Student: How does a nanobody grip a site that mixes exposed strand backbone, which needs hydrogen-bond partners, with greasy side chains and acidic ones? The target is a PDZ/DHR/GLGF domain protein from Gammaproteobacteria.

Target: MKTIIAALILCFACTGYAGEKGSIGFSGDVAVDGFFNPEIASFKVKEVYADSPAEKAGLMAGDEVLAIEDCEIPGCDTDDAQELMERAPGEELRLKVKTKEGEEKDIVIKVGEPK

Starting nanobody: EVQLVESGGGLVQPGGSLRLSCAASGFTFSNYWMYWVRQAPGKGLEWVATINTDGSSTYYVDSVKGRFTISRDNAKKSLYLQMNSLRAEDTAVYYCARPVLKFDDGVIPNSLSDYRGQGTLVTVSS

Computed backbone of the complex, before any changes:
Amino acid sequence: MKTIIAALILCFACTGYAGEKGSIGFSGDVAVDGFFNPEIASFKVKEVYADSPAEKAGLMAGDEVLAIEDCEIPGCDTDDAQELMERAPGEELRLKVKTKEGEEKDIVIKVGEPK
Amino acid sequence: EVQLVESGGGLVQPGGSLRLSCAASGFTFSNYWMYWVRQAPGKGLEWVATINTDGSSTYYVDSVKGRFTISRDNAKKSLYLQMNSLRAEDTAVYYCARPVLKFDDGVIPNSLSDYRGQGTLVTVSS
Repeated sequence: MKTIIAALILCFACTGYAGEKGSIGFSGDVAVDGFFNPEIASFKVKEVYADSPAEKAGLMAGDEVLAIEDCEIPGCDTDDAQELMERAPGEELRLKVKTKEGEEKDIVIKVGEPK
Repeated sequence: EVQLVESGGGLVQPGGSLRLSCAASGFTFSNYWMYWVRQAPGKGLEWVATINTDGSSTYYVDSVKGRFTISRDNAKKSLYLQMNSLRAEDTAVYYCARPVLKFDDGVIPNSLSDYRGQGTLVTVSS
């Protein structure tokens, strides 16, 4: 066990990226149910940052997130959602969203460099 | 826009009772768990009580258990805290809250951010 840990720690040259996930470029409000292990009740996009990966992927302020990867909302707990969003630059993050007009669409964000 | 307005605070003697109310608007109240939190003078926020969407489950911090009762009326979009057998250590500003986590750039915070009102002051003093 200790020898294996030493080998895995040598990958810590990625600590700048492993300790700080890449940028996706939006903010939102995550309403939760439950106290100790909250589940996401709703996830609404508040702001999409200019020239961001989220903007390039077509995400819009006011969109409601219905799924993060295979984790559906409502129901997805915050720990699972956070783990799914910890993406390195160049990886993809898939969202299903519902637009203000009621259209459901898939958004694929190519995660950018840390900001 | 989401609003929470607390009321019912005041000055009471030890052993007294108060009922706090919280009027909610700007969201579908019946879809959310609701919380009472409090802040004693010079202290941080302390969780007091939690109620689920239909009121079938309630939770309390140990220091208020048996003395405080959280309840809700979804038709009136209202949250309540009945406080009995009040003690000096219950002195605080009381807030109702709907926990909303402020997502930013891939991070869901691990601490409760809040939509909460301006609060209502409860003072327990002889």

Tutor: Numbering each chain sequentially, the binder's CDR3 pairs with the target backbone from F26 to V32 and sets F103 against target F26, F43 and M85. Binder W33, Y35 and W47 gather around target D33, G34 and F35. All structures and binding outcomes here are computational estimates, not measurements. Each candidate is compared with its parent, the best design so far.

Student: What do the binder mutations L101K and G106D do?

Tutor: Predicted binding is far weaker. In the parent, L101 touches target V32, and the G106 backbone hydrogen-bonds to target Q82. Either spot may tolerate charge poorly, but the model offers no reliable complex to inspect.

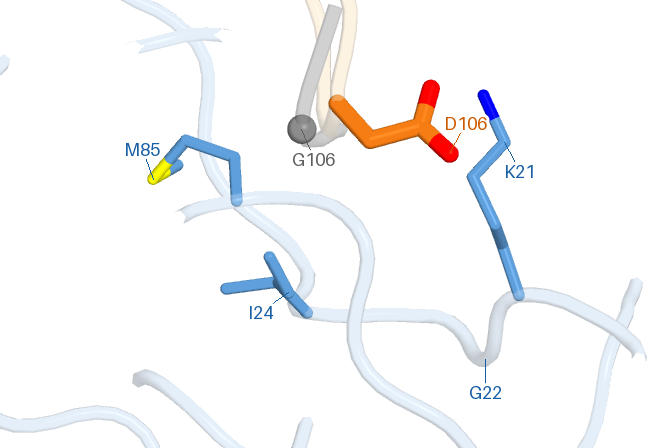
G106D is shown with the old residue gray, the new one orange, and target K21, G22, I24 and M85 blue. Dashes in these pictures mark polar contacts in a single prediction; the description keeps to bonds found in a majority of the models.

Student: And N31G, L101D, V107A and Y115N?

Tutor: This candidate is far less likely to bind, by the model, which cannot place it with confidence. Three of the replaced residues only graze the target, so a carboxylate at 101, beside greasy target V32, is the natural suspect.

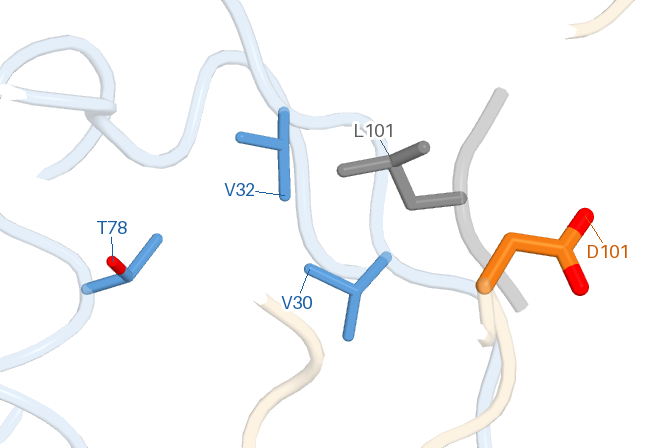
L101D is shown with target V30, V32 and T78.

Student: What about T50L with F103V?

Tutor: The pair is predicted to be neutral. L50 rests against target F35, which threonine only brushed. V103 keeps the backbone bond to target G28 and contact with F43, but loses F26, S27 and M85 as the binder shifts. Gains and losses may cancel, and the parent stays.

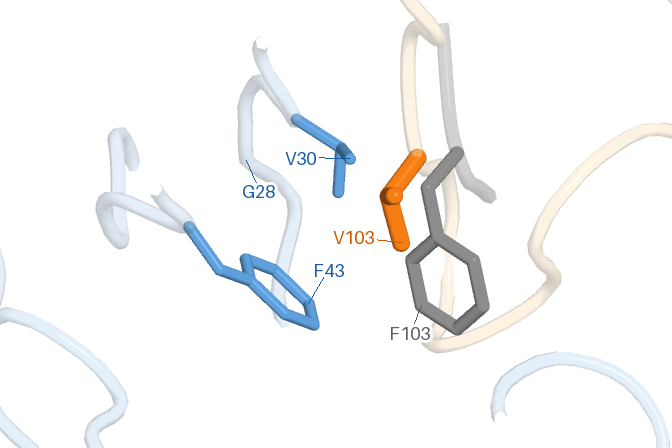
F103V is shown with target G28, V30 and F43, the old binder overlaid on the new pose.

Student: How about K102S, F103L, D105W and L112W?

Tutor: That is expected to be a much weaker binder, with no dependable pose. The parent's D105 hydrogen-bonds to target S23 and the backbone of I24 and G25. Tryptophan cannot copy that carboxylate chemistry, though losing the F103 ring may matter too.

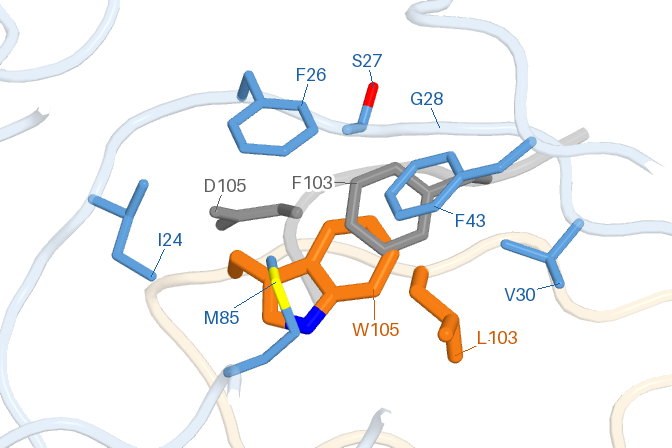
D105W and F103L appear with target residues including I24, F26, F43 and M85.

Student: What happens with W33R and L101M?

Tutor: The candidate underperforms in silico. It replaces the ring lying on target D33 and G34 and the leucine on target V32. Without a trustworthy structure, the cause stays open.

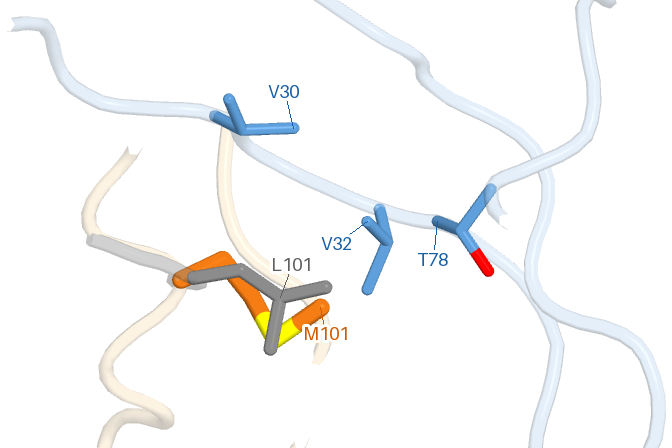
L101M is shown with target V30, V32 and T78.

Student: And T53K, P99L, I108L and P109D?

Tutor: Predicted binding is stronger, making this the parent. K53 forms a salt bridge with target D33, where threonine had no lasting contact. L99 still touches target V32, L108 trades target A81 for V30 while keeping T78, and D109 grazes target L10. The pose shifts, bringing binder Y59 onto target F35 and F36. Both charge pairing and nonpolar packing plausibly help.

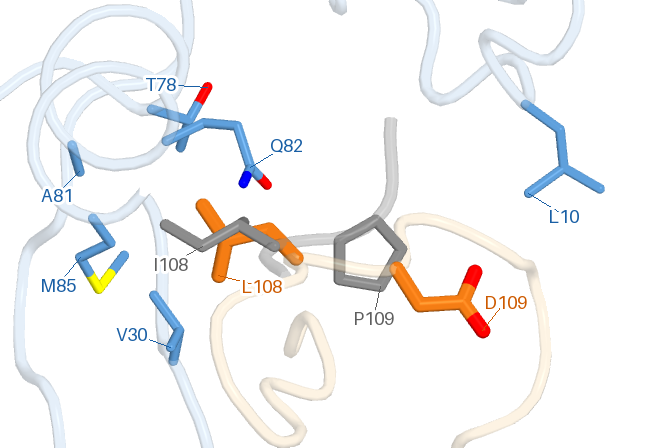
I108L and P109D appear with target residues including L10, V30, T78 and Q82.

Student: What do Y59I and N110W do?

Tutor: They are predicted to be deleterious. I59 keeps target F35 but loses F36, while W110 exchanges target I5 for L8, C11 and P38. The new packing may not repay the loss of an aromatic partner for the two phenylalanines.

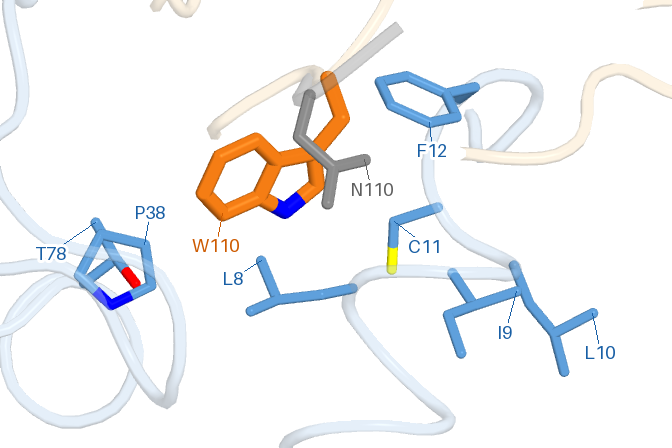
N110W appears with target residues including L8, C11 and P38.

Student: How does L101A fare with N110D?

Tutor: Predicted binding is weaker. A101 retains the backbone bond to target V30 but no longer reaches V32, and D110 lets go of target I5. Reduced packing in the shifted pose could explain it.

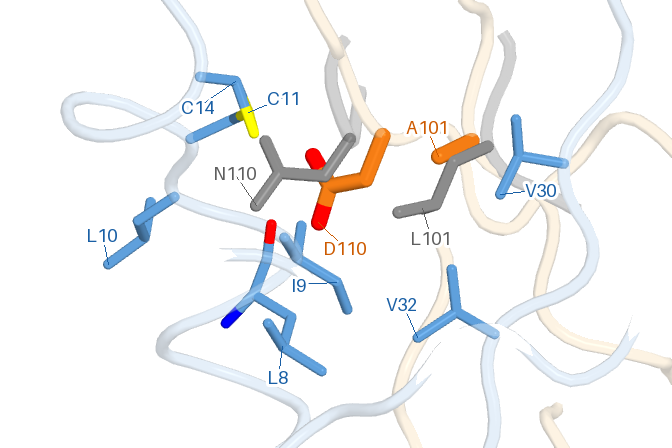
L101A and N110D appear with target residues including L8, V30 and V32.

Student: And L101A with L112Q?

Tutor: This also underperforms in silico. A101 touches target V30 instead of V32, and binder Y59 loses target F35. Position 112 has no stable contact before or after, so its role is unclear.

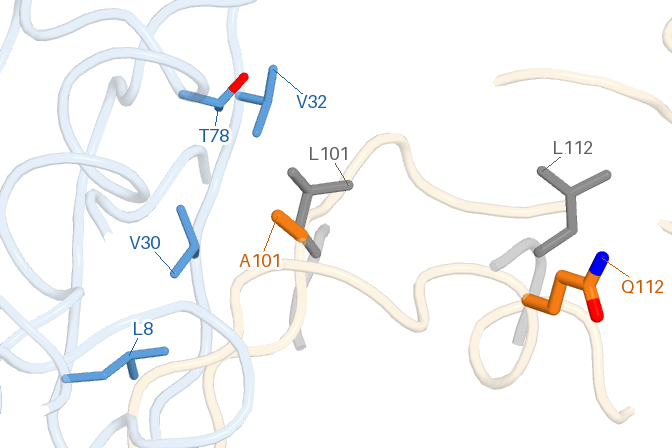
L101A and L112Q are shown with target L8, V30, V32 and T78.

Student: What about W33M and D105L?

Tutor: Predicted binding is about unchanged, so the parent stays. M33 keeps tryptophan's packing partners and adds target V32, while L105 gives up the hydrogen bonds to target S23 through F26. Methionine may compensate, or those bonds may be worth less than they look.

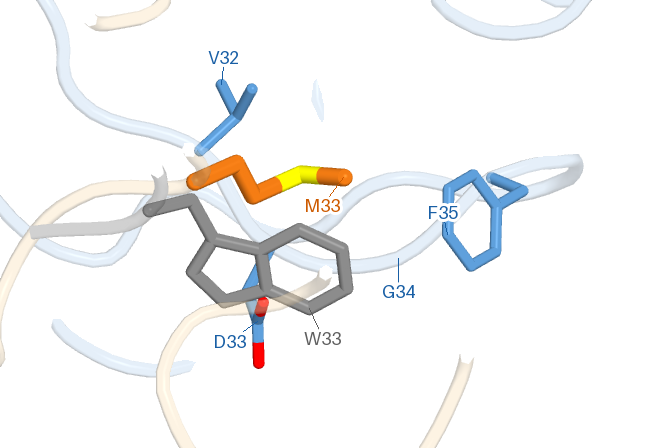
W33M is shown with target V32, D33, G34 and F35.

Student: How do V100D, K102S, F103I and V107E fare?

Tutor: The candidate is expected to be a far weaker binder. I103 gains target V30 but loses I24, F26 and S27. D100 puts an acid where valine touched target D29, possibly causing repulsion, and now rests on target A31. E107 meets target K21 without a salt bridge, and position 102 still just skims target G28.

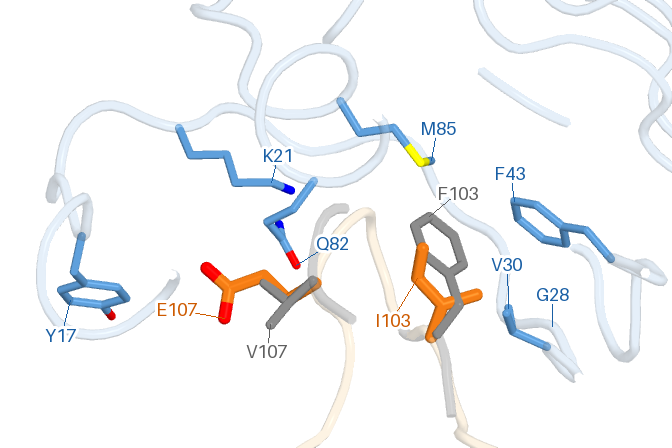
F103I and V107E appear with target residues including K21, V30, F43 and M85.

Student: And L101A with S113F?

Tutor: This greatly outperforms the parent in silico and replaces it. A101 keeps its backbone bond to target V30 and loses V32, while a shift brings binder Y32 onto target A41 and S42, with a hydrogen bond to S42. The other L101A candidates did worse, which points toward S113F or the combination. Yet position 113 makes no lasting target contact either way, so the contacts explain little.

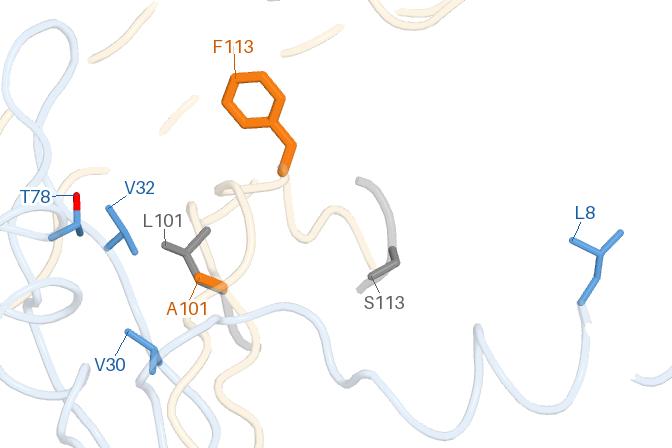
L101A and S113F are shown with target L8, V30, V32 and T78.

Student: What do Y32F and L108M do?

Tutor: They are predicted to be strongly deleterious. F32 lacks the hydroxyl and loses target S42, whereas M108 keeps leucine's contacts and adds target I40. The missing hydrogen bond is a plausible cause, though methionine's flexibility could also cost something.

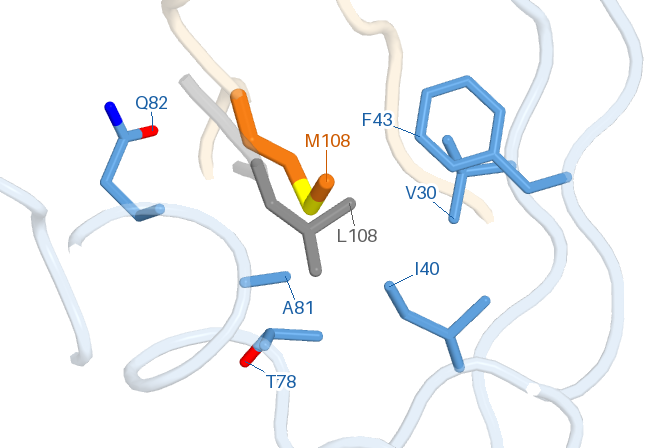
L108M appears with target residues including V30, I40, T78 and Q82.

Student: What about A101V and G106A?

Tutor: Predicted binding is much weaker. V101 adds packing on target V30 and V32, and A106 on target I24, but binder F103 loses target I24 and binder L108 loses target V30. The extra bulk may displace neighbours.

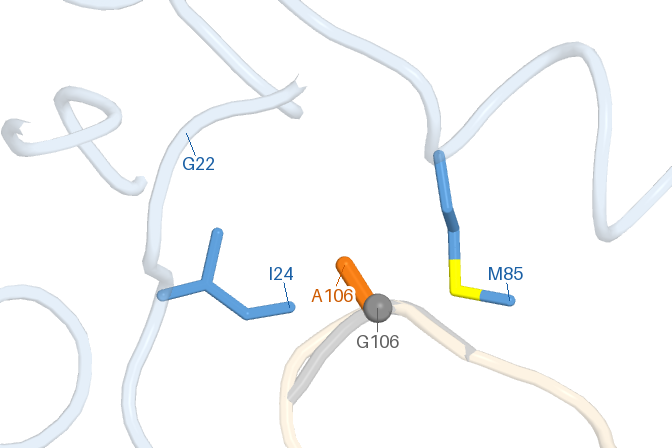
G106A is shown with target G22, I24 and M85.

Student: And D104S with D105I?

Tutor: By the model, this candidate is far less likely to bind, and its placement is uncertain. The parent's D104 hydrogen-bonds to target Y49, and D105 to the target's S23 loop. Since an earlier candidate tolerates D105L, the trouble may be losing D104 as well, or isoleucine's branching.

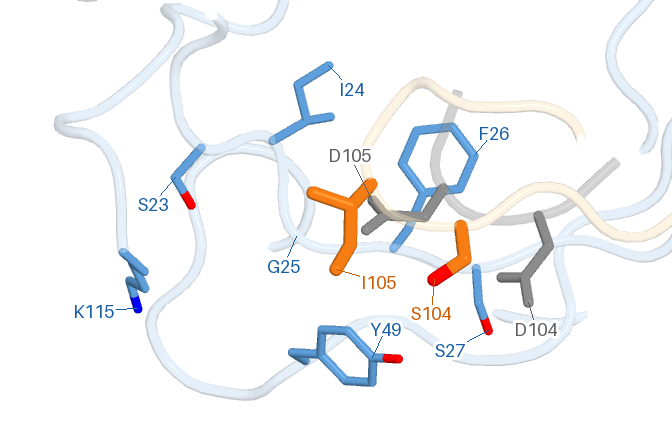
D104S and D105I appear with target residues including S23, I24, G25 and Y49.

Student: How do Y32R and F103H fare?

Tutor: The candidate is expected to be a stronger binder, and both mutations are kept. R32 leaves target A41 and S42 for a salt bridge with target D33 and a hydrogen bond to the V32 backbone. H103 preserves ring packing on target F26, F43 and M85 and adds a hydrogen bond to the F26 backbone. Binder K102 also pairs with target D29, though close to the target's positive K46. Either mutation could drive the gain.

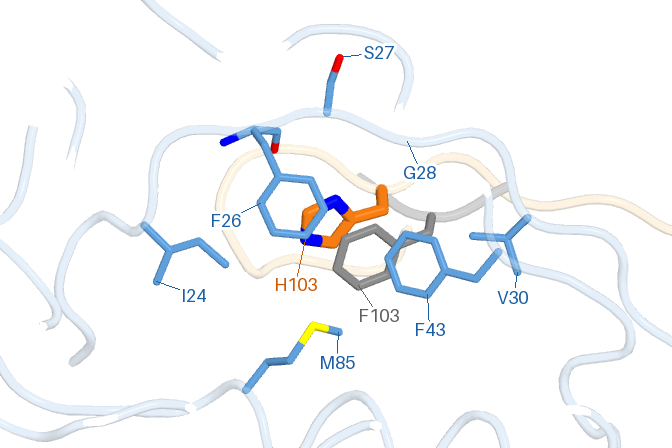
F103H appears with target residues including F26, G28, F43 and M85.

Student: Which design is best overall?

Tutor: That one, with far stronger predicted binding than the start and a confidently modelled interface. It carries Y32R, T53K, P99L, L101A, F103H, I108L, P109D and S113F.

Final nanobody: EVQLVESGGGLVQPGGSLRLSCAASGFTFSNRWMYWVRQAPGKGLEWVATINKDGSSTYYVDSVKGRFTISRDNAKKSLYLQMNSLRAEDTAVYYCARLVAKHDDGVLDNSLFDYRGQGTLVTVSS

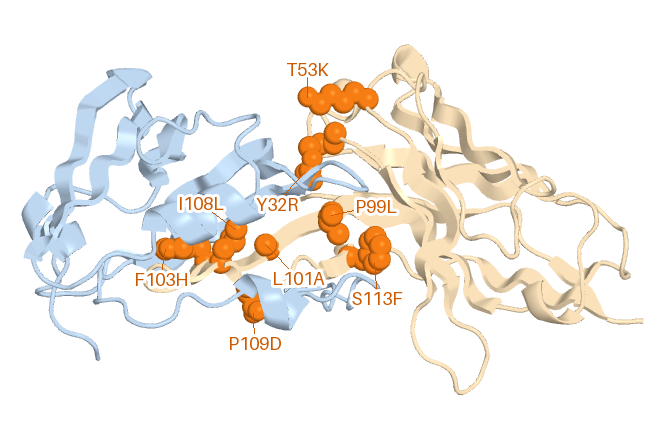
The final complex has the target pale blue, the binder pale orange, and side chains that differ from the start as orange spheres.

Student: So what does this target want from a binder?

Tutor: The predictions favor a CDR3 whose backbone at 99, 101, 103 and 105 pairs with target V32, V30, G28 and F26. Along it, they favor leucines at 99 and 108 for nonpolar packing, a ring such as histidine at 103, and aspartates at 104 and 105 for target Y49 and S23, although valine at 103 and leucine at 105 each appear in a neutral candidate. Elsewhere, they favor a positive side chain near target D33, a hydrogen-bond donor at binder position 32, and large side chains such as W33, W47 and Y59 around target F35 and F36.

They disfavor candidates with charge at 101, added bulk at both 101 and 106, or both aspartates removed. Because the mutations always come in groups, each preference is an inference, and L101A shows how much a predicted outcome depends on the accompanying change.